Q: The target is the ribosomal processing cysteine protease Prp from Mycoplasmatota: MIKYHVRKDQAITEVKVSGHANYAKHGEDIVCAAVSTATILTYNALERMGFKDNLNVSVSDGFFHLEVLKPNEFLGYLLDNLEDTLHQLELQYPKYIKYQKEG

The starting minibinder is: SIIKELQELLERIFDRFEDGDDDDYYELAEDFKDEARELLRKDGGDDDDDFEPAIEILTTAVFNQLKAMKKMKS

Predicted structure:
Amino acid sequence: MIKYHVRKDQAITEVKVSGHANYAKHGEDIVCAAVSTATILTYNALERMGFKDNLNVSVSDGFFHLEVLKPNEFLGYLLDNLEDTLHQLELQYPKYIKYQKEG
Amino acid sequence: SIIKELQELLERIFDRFEDGDDDDYYELAEDFKDEARELLRKDGGDDDDDFEPAIEILTTAVFNQLKAMKKMKS
């Protein structure tokens, strides 16, 4: 199961995505592919728009973690889009991706 | 892998966006949709009922992202 968490102080300050969906038996994990695509989509845009120094990002197999160091209006739009995308994937594939509350 | 293929597709889409004019991002989102559908269909076999909602969700995300990037450049 993929789990994701979003922390906010008026705007998003942290996004964490971890785990594996295990949607298909072979490497046909379309839910993992969709989640990875959403995170890559967001990170590529942040880098191209010059926000790399506004962020702390860690990526590895089954793990994506982004922290906002220096907020910006356009950075906020991209992270809101990522959150909305993850939420829509959760609604569509509820057995494979779930929001993780802080605890 | 399908993730790498999708990453390469996104890089091509963003490169075209940076080189084109503003009207192209509607077409770029549709091109993403068509190409992503082909990649997932080819890798996942013959039934795309489970793939189509993911493609639609990602296409909307691409469109919204390109729109935000255009706003920053305005």

A: All structures here are computer models, and every effect on binding is predicted from them rather than measured.

Q: What happens with E11D, D50E, A54Y and Q65R?

A: Computed binding goes far down. Originally, binder Glu11 pairs with target Arg48, Asp50 and Ala54 meet target Tyr93, and Gln65 lies against target Leu41, Ala45 and Leu78. The mutant cannot be placed reliably, so contacts cannot identify a culprit. The starting design remains the current lead.

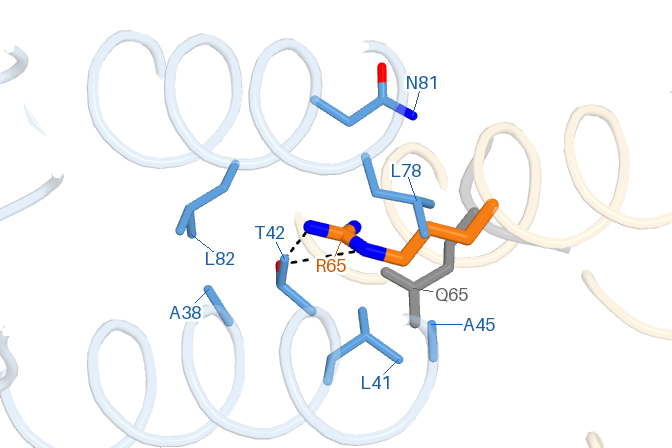
Q65R near target Leu41, Ala45 and Leu78, with the old side chain gray, the new one orange and target residues blue. The close-ups each come from a single predicted structure, whose polar contacts are dashed; a bond that most other predictions lack is treated as absent in the text.

Q: What about P53I and Q65Y, in the binder's third helix?

A: This is a poorer predicted binder, and it is dropped. Ile53 touches target Gln92 as proline does. Tyr65 adds hydrogen bonds to target Thr42, Leu78 and Leu82, but binder Ala54 loses its bond to target Tyr93. Accommodating the ring may shift the helix.

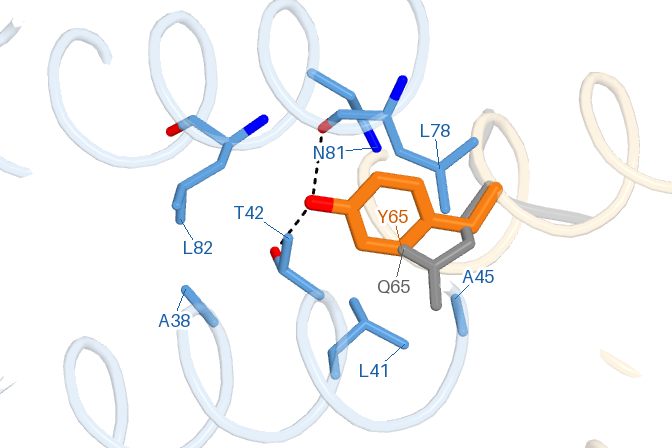
Q65Y among target Leu41, Thr42, Leu78 and Leu82.

Q: And L40Y with F51I?

A: Computed binding goes up, making this the current lead. Both binder positions still touch target Ile30. From the second helix, Tyr40 also reaches target Ala33 and hydrogen-bonds to the backbone of Ile30 and Ala34. Tyrosine's nonpolar ring and polar tip may suit this spot, though Ile51 could share the credit.

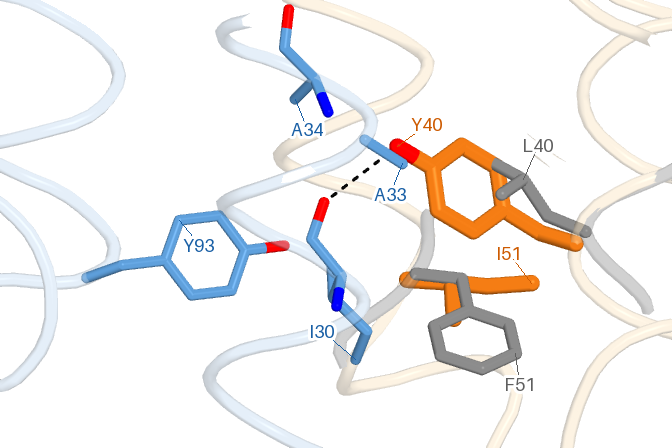
L40Y and F51I beside target Ile30, Ala33 and Ala34.

Q: How do L10A and E18H fare, in the first helix?

A: They make a poorer predicted binder and are not kept. Ala10 still touches target Leu41 but loses Thr37. His18, probably mostly uncharged, gives up glutamate's salt bridge to target Arg48. Either loss could matter.

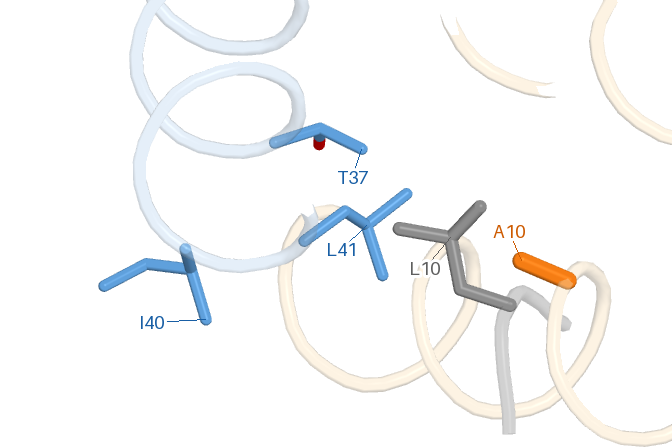
L10A facing target Thr37, Ile40 and Leu41.

Q: What do L58I and Q65R do together?

A: Computed binding drops steeply, so the current lead stays. Ile58 retains leucine's contacts with target Ala34 and Thr37. Arg65 trades a hydrogen bond to target Leu41's backbone for one to Thr42. It also puts a charge among nonpolar Leu41, Ala45 and Leu78, the likelier problem, since burying charge is costly.

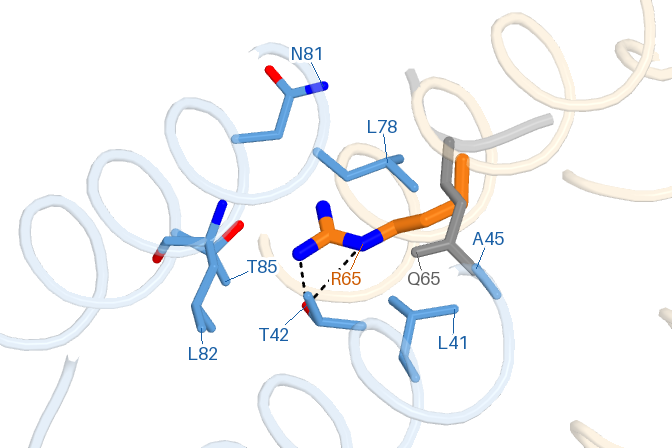
Q65R among target Leu41, Thr42, Ala45 and Leu78.

Q: What comes of I57L, A61Y, N64Q and M72F?

A: The result is a poorer predicted binder, which is set aside. Leu57 loses target Thr85. Replacing a small alanine, Tyr61 reaches target Ala38 and Thr42 but loses the backbone bond to Asn81. Gln64 stays by target Asn81, and Phe72 keeps methionine's partners. Crowding at 61 is one possible cause.

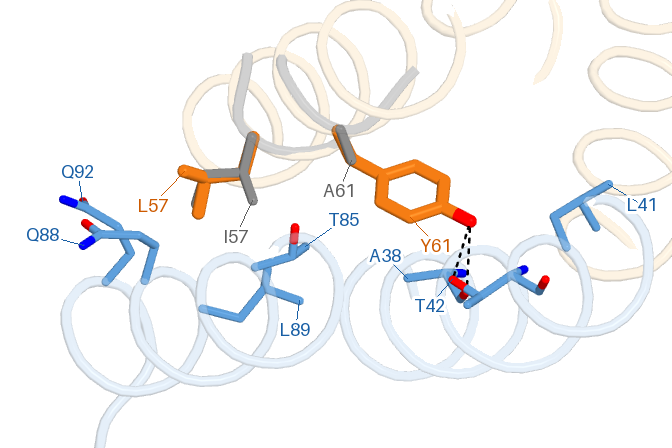
I57L and A61Y near target Ala38, Thr42, Thr85 and Leu89.

Q: And E11P, L58I, N64G and A68S?

A: Computed binding goes down, and none is retained. Gly64 loses asparagine's hydrogen bond to target Asn81, while Ile58 adds target Ala38. Binder positions 11 and 68 only graze the target before and after. Proline and glycine both tend to destabilize helices, which may contribute.

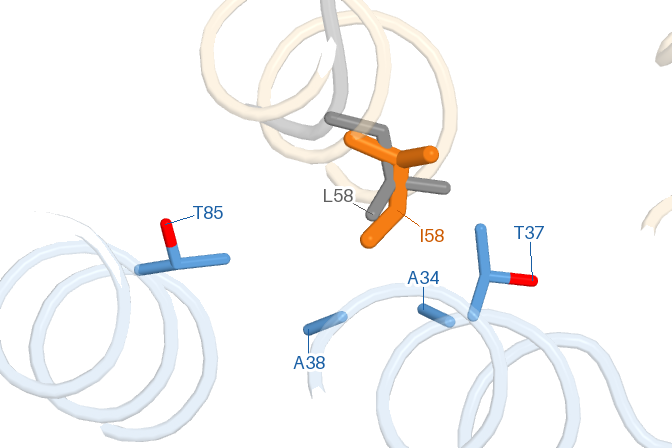
L58I beside target Ala34, Thr37 and Ala38.

Q: What about P53Y with Q65I?

A: Computed binding is about unchanged, leaving the current lead in place. Tyr53 keeps target Gln92 but loses Tyr93. Ile65 touches target Leu41, Ala45 and Leu78 without glutamine's hydrogen bond, suggesting that nonpolar contact can suffice there.

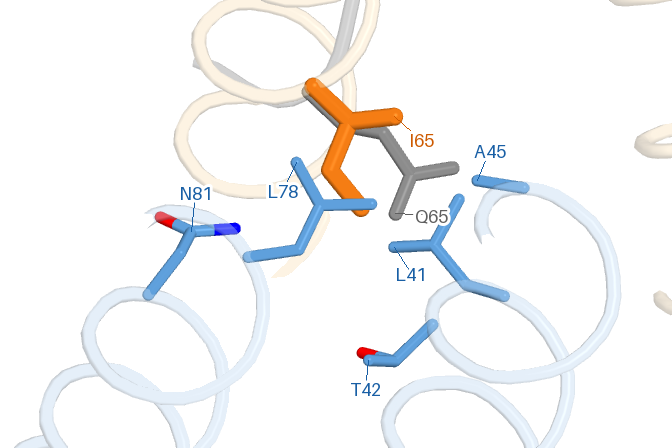
Q65I facing target Leu41, Ala45 and Leu78.

Q: How do D50F, P53N, Q65Y and M69Y turn out?

A: They give a poorer predicted binder and are discarded. Phe50 spreads over target Gly27, Ile30, Val31, Tyr93 and Tyr96, while Asn53 loses Tyr93. Tyr65 again bonds to target Thr42, and Tyr69 adds a bond to target Arg48's backbone. These mostly richer contacts don't explain the decline, though both mutants with Tyr65 fare worse.

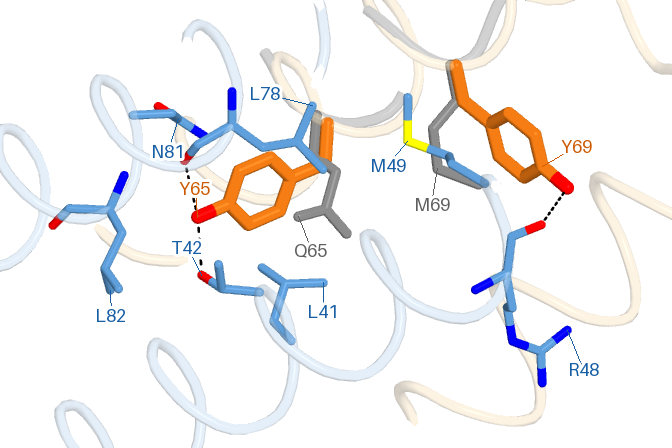
Q65Y and M69Y near target Thr42, Arg48, Met49 and Leu78.

Q: What follows from Y40F, I57Y, V62Y and K71V?

A: Computed binding falls sharply, so the current lead stands. Lacking a hydroxyl, Phe40 loses both bonds to the target backbone. Tyr57 loses target Thr85 and Leu89, Tyr62 touches only Leu41 as valine does, and Val71 settles against Phe74. The rings at 57 and 62 may be too bulky, but neither is tested alone.

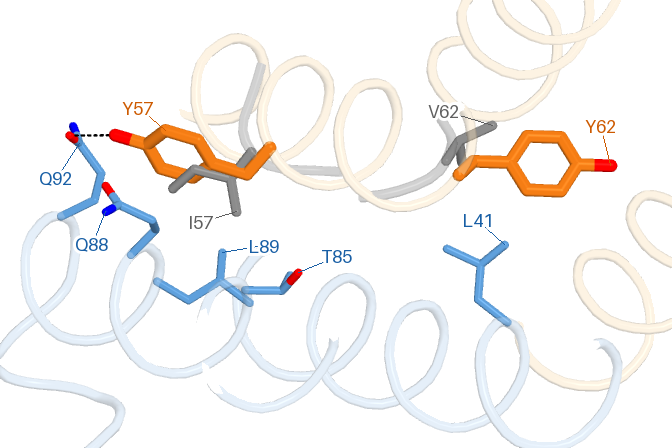
I57Y and V62Y near target Leu41, Thr85, Gln88 and Leu89.

Q: And P53A, L58I, V62L and Q65I?

A: This is about as good a predicted binder as the current lead, which stays. Ala53 loses target Tyr93, Ile58 adds Ala38, Leu62 keeps Leu41, and Ile65 touches Leu41 and Leu78. Modest aliphatic swaps seem tolerated, which points toward Arg65 in the earlier L58I and Q65R pair.

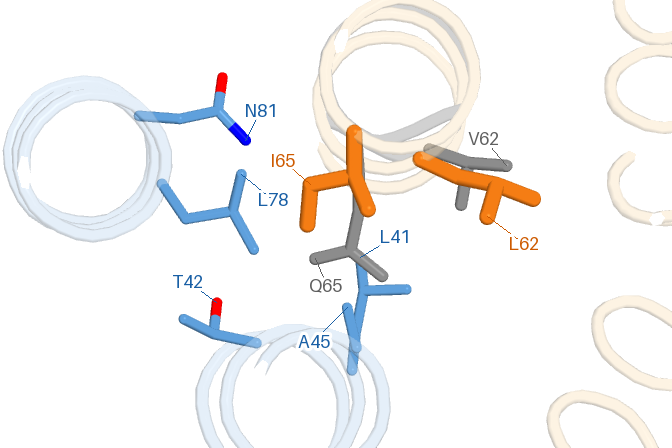
Q65I and V62L beside target Leu41 and Leu78.

Q: What about L10V, E18D, P53A and A68I?

A: Computed binding hardly moves, and the edits are left behind. Val10 loses target Thr37 and Ala53 loses Tyr93, while Asp18 preserves the salt bridge to Arg48. Ile68 reaches target Tyr77 and Leu78, where alanine makes little contact. Gains and losses may cancel.

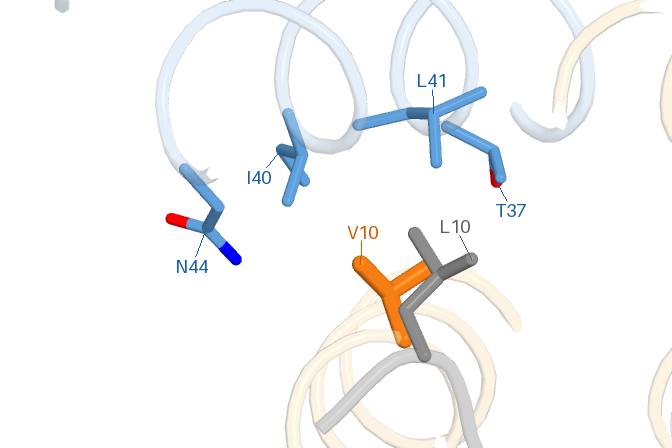
L10V facing target Thr37, Ile40 and Leu41.

Q: How do L10S and D50Y fare?

A: Computed binding holds roughly level, so the current lead is unchanged. Ser10 loses target Thr37. Tyr50 keeps the backbone bond to target Tyr93 and adds contact with Gly27 and Ile30. Unless that masks a loss, position 10 tolerates small residues, casting suspicion on E18H in the L10A mutant.

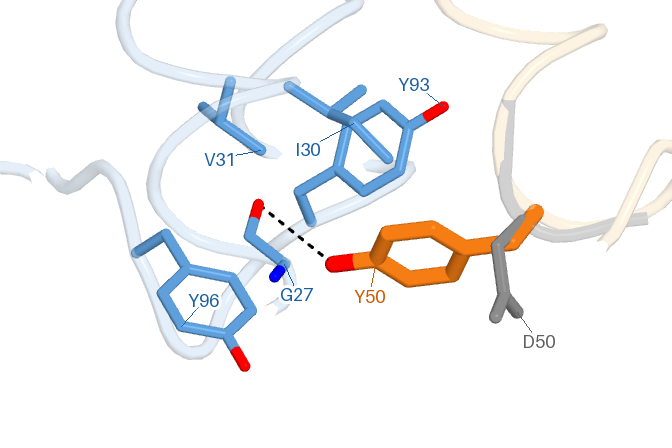
D50Y near target Gly27, Ile30 and Tyr93.

Q: And F14H, D15N, Y40M and D46E?

A: The mutant is a comparable predicted binder and is not adopted. His14 keeps target Arg48 but loses Leu41 and Asn44, and Asn15 turns a salt bridge to Arg48 into a hydrogen bond. Met40 has no lasting contact, while Glu46, in a binder loop, reaches target Ile30. The contacts don't explain why so much loss is tolerated, but Tyr40's bonds appear dispensable here.

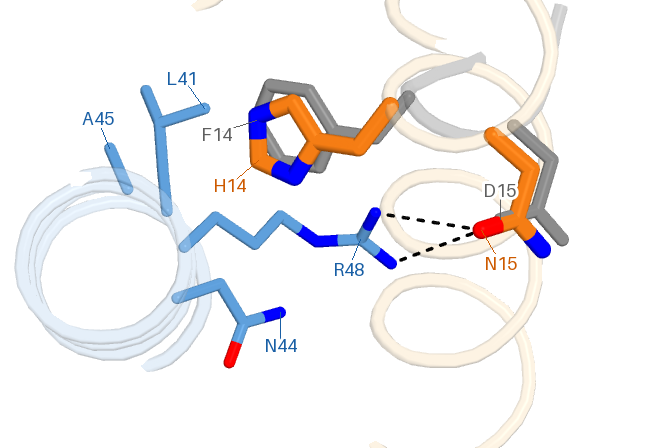
F14H and D15N beside target Leu41, Asn44 and Arg48.

Q: What do A68I and M72F do, toward the end of the third helix?

A: Computed binding rises, and this becomes the current lead. Ile68 rests against target Tyr77 and Leu78, which alanine largely misses. Phe72 meets target Met49, Phe51 and Phe74, as methionine does. The larger side chains probably cover this hydrophobic patch better. Each appeared earlier in a mutant that did not improve, so context seems to matter.

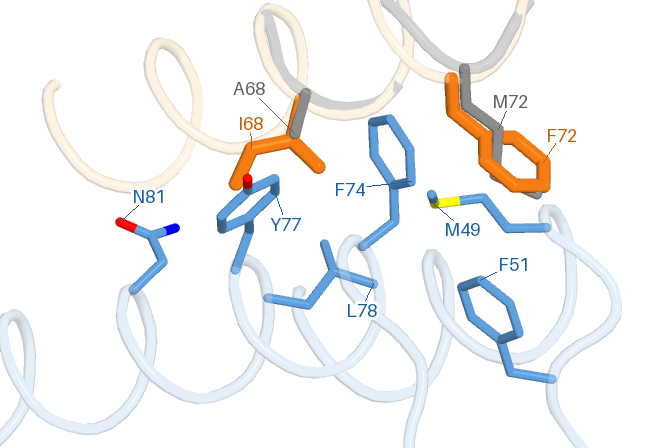
M72F and A68I against target Met49, Phe51, Phe74, Tyr77 and Leu78.

Q: What about R16A, G44L, D46E and Q65T?

A: They yield a better predicted binder, which takes over as the current lead. Position 16 makes no lasting target contact either way. Unlike glycine, Leu44 reaches target Asp29 and Ile30. Glu46 gains Ile30 and a hydrogen bond to target His26, though it sits near the like-charged Asp29. Thr65 keeps target Leu41 and Leu78 and shifts its hydrogen bond from Leu41 to Asn81. Extra cover around Ile30 and a compact residue at 65 may both help.

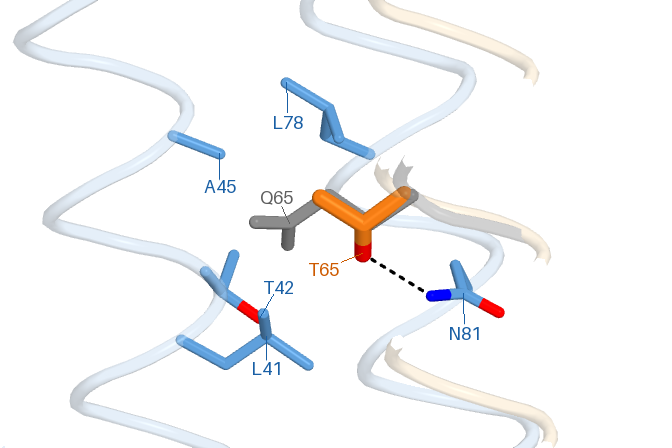
Q65T among target Leu41, Leu78 and Asn81.

Q: Which design is best overall?

A: That mutant, a far better predicted binder than the start, with a confidently modelled interface. It carries R16A, L40Y, G44L, D46E, F51I, Q65T, A68I and M72F: SIIKELQELLERIFDAFEDGDDDDYYELAEDFKDEARELYRKDLGEDDDDIEPAIEILTTAVFNTLKIMKKFKS

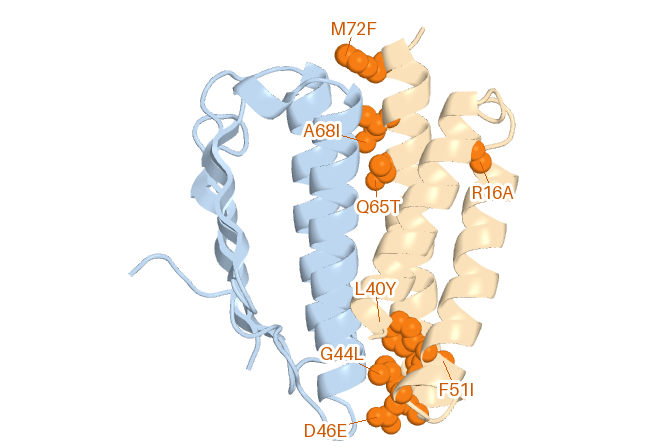
The final complex, with the target pale blue, the binder pale orange and side chains that differ from the start as orange spheres.

Q: What does this target want from a binder?

A: The predictions favor a largely nonpolar third helix: aliphatic residues at binder positions 57, 58 and 62 against target Leu89, Thr37 and Leu41, a small Ala61, and Asn64 bonding to target Asn81. At 65 they favor a modest, uncharged side chain such as threonine, glutamine or isoleucine. Ile68 and Phe72 together suit the target's hydrophobic patch around Phe74.

They also favor surrounding target Ile30 with binder Tyr40, Leu44, Glu46 and Ile51. On the first helix, Phe14 covers target Leu41, and acidic residues at 11, 15 and 18 pair with Arg48, although 14 and 15 tolerate some change.

Since no edit is tested alone, the cautions are inferences. The predictions disfavor arginine or tyrosine at 65, tyrosine at 57, 61 or 62, losing the acid at 18, and introducing proline or glycine mid-helix. Extra hydrogen bonds alone do not ensure better computed binding.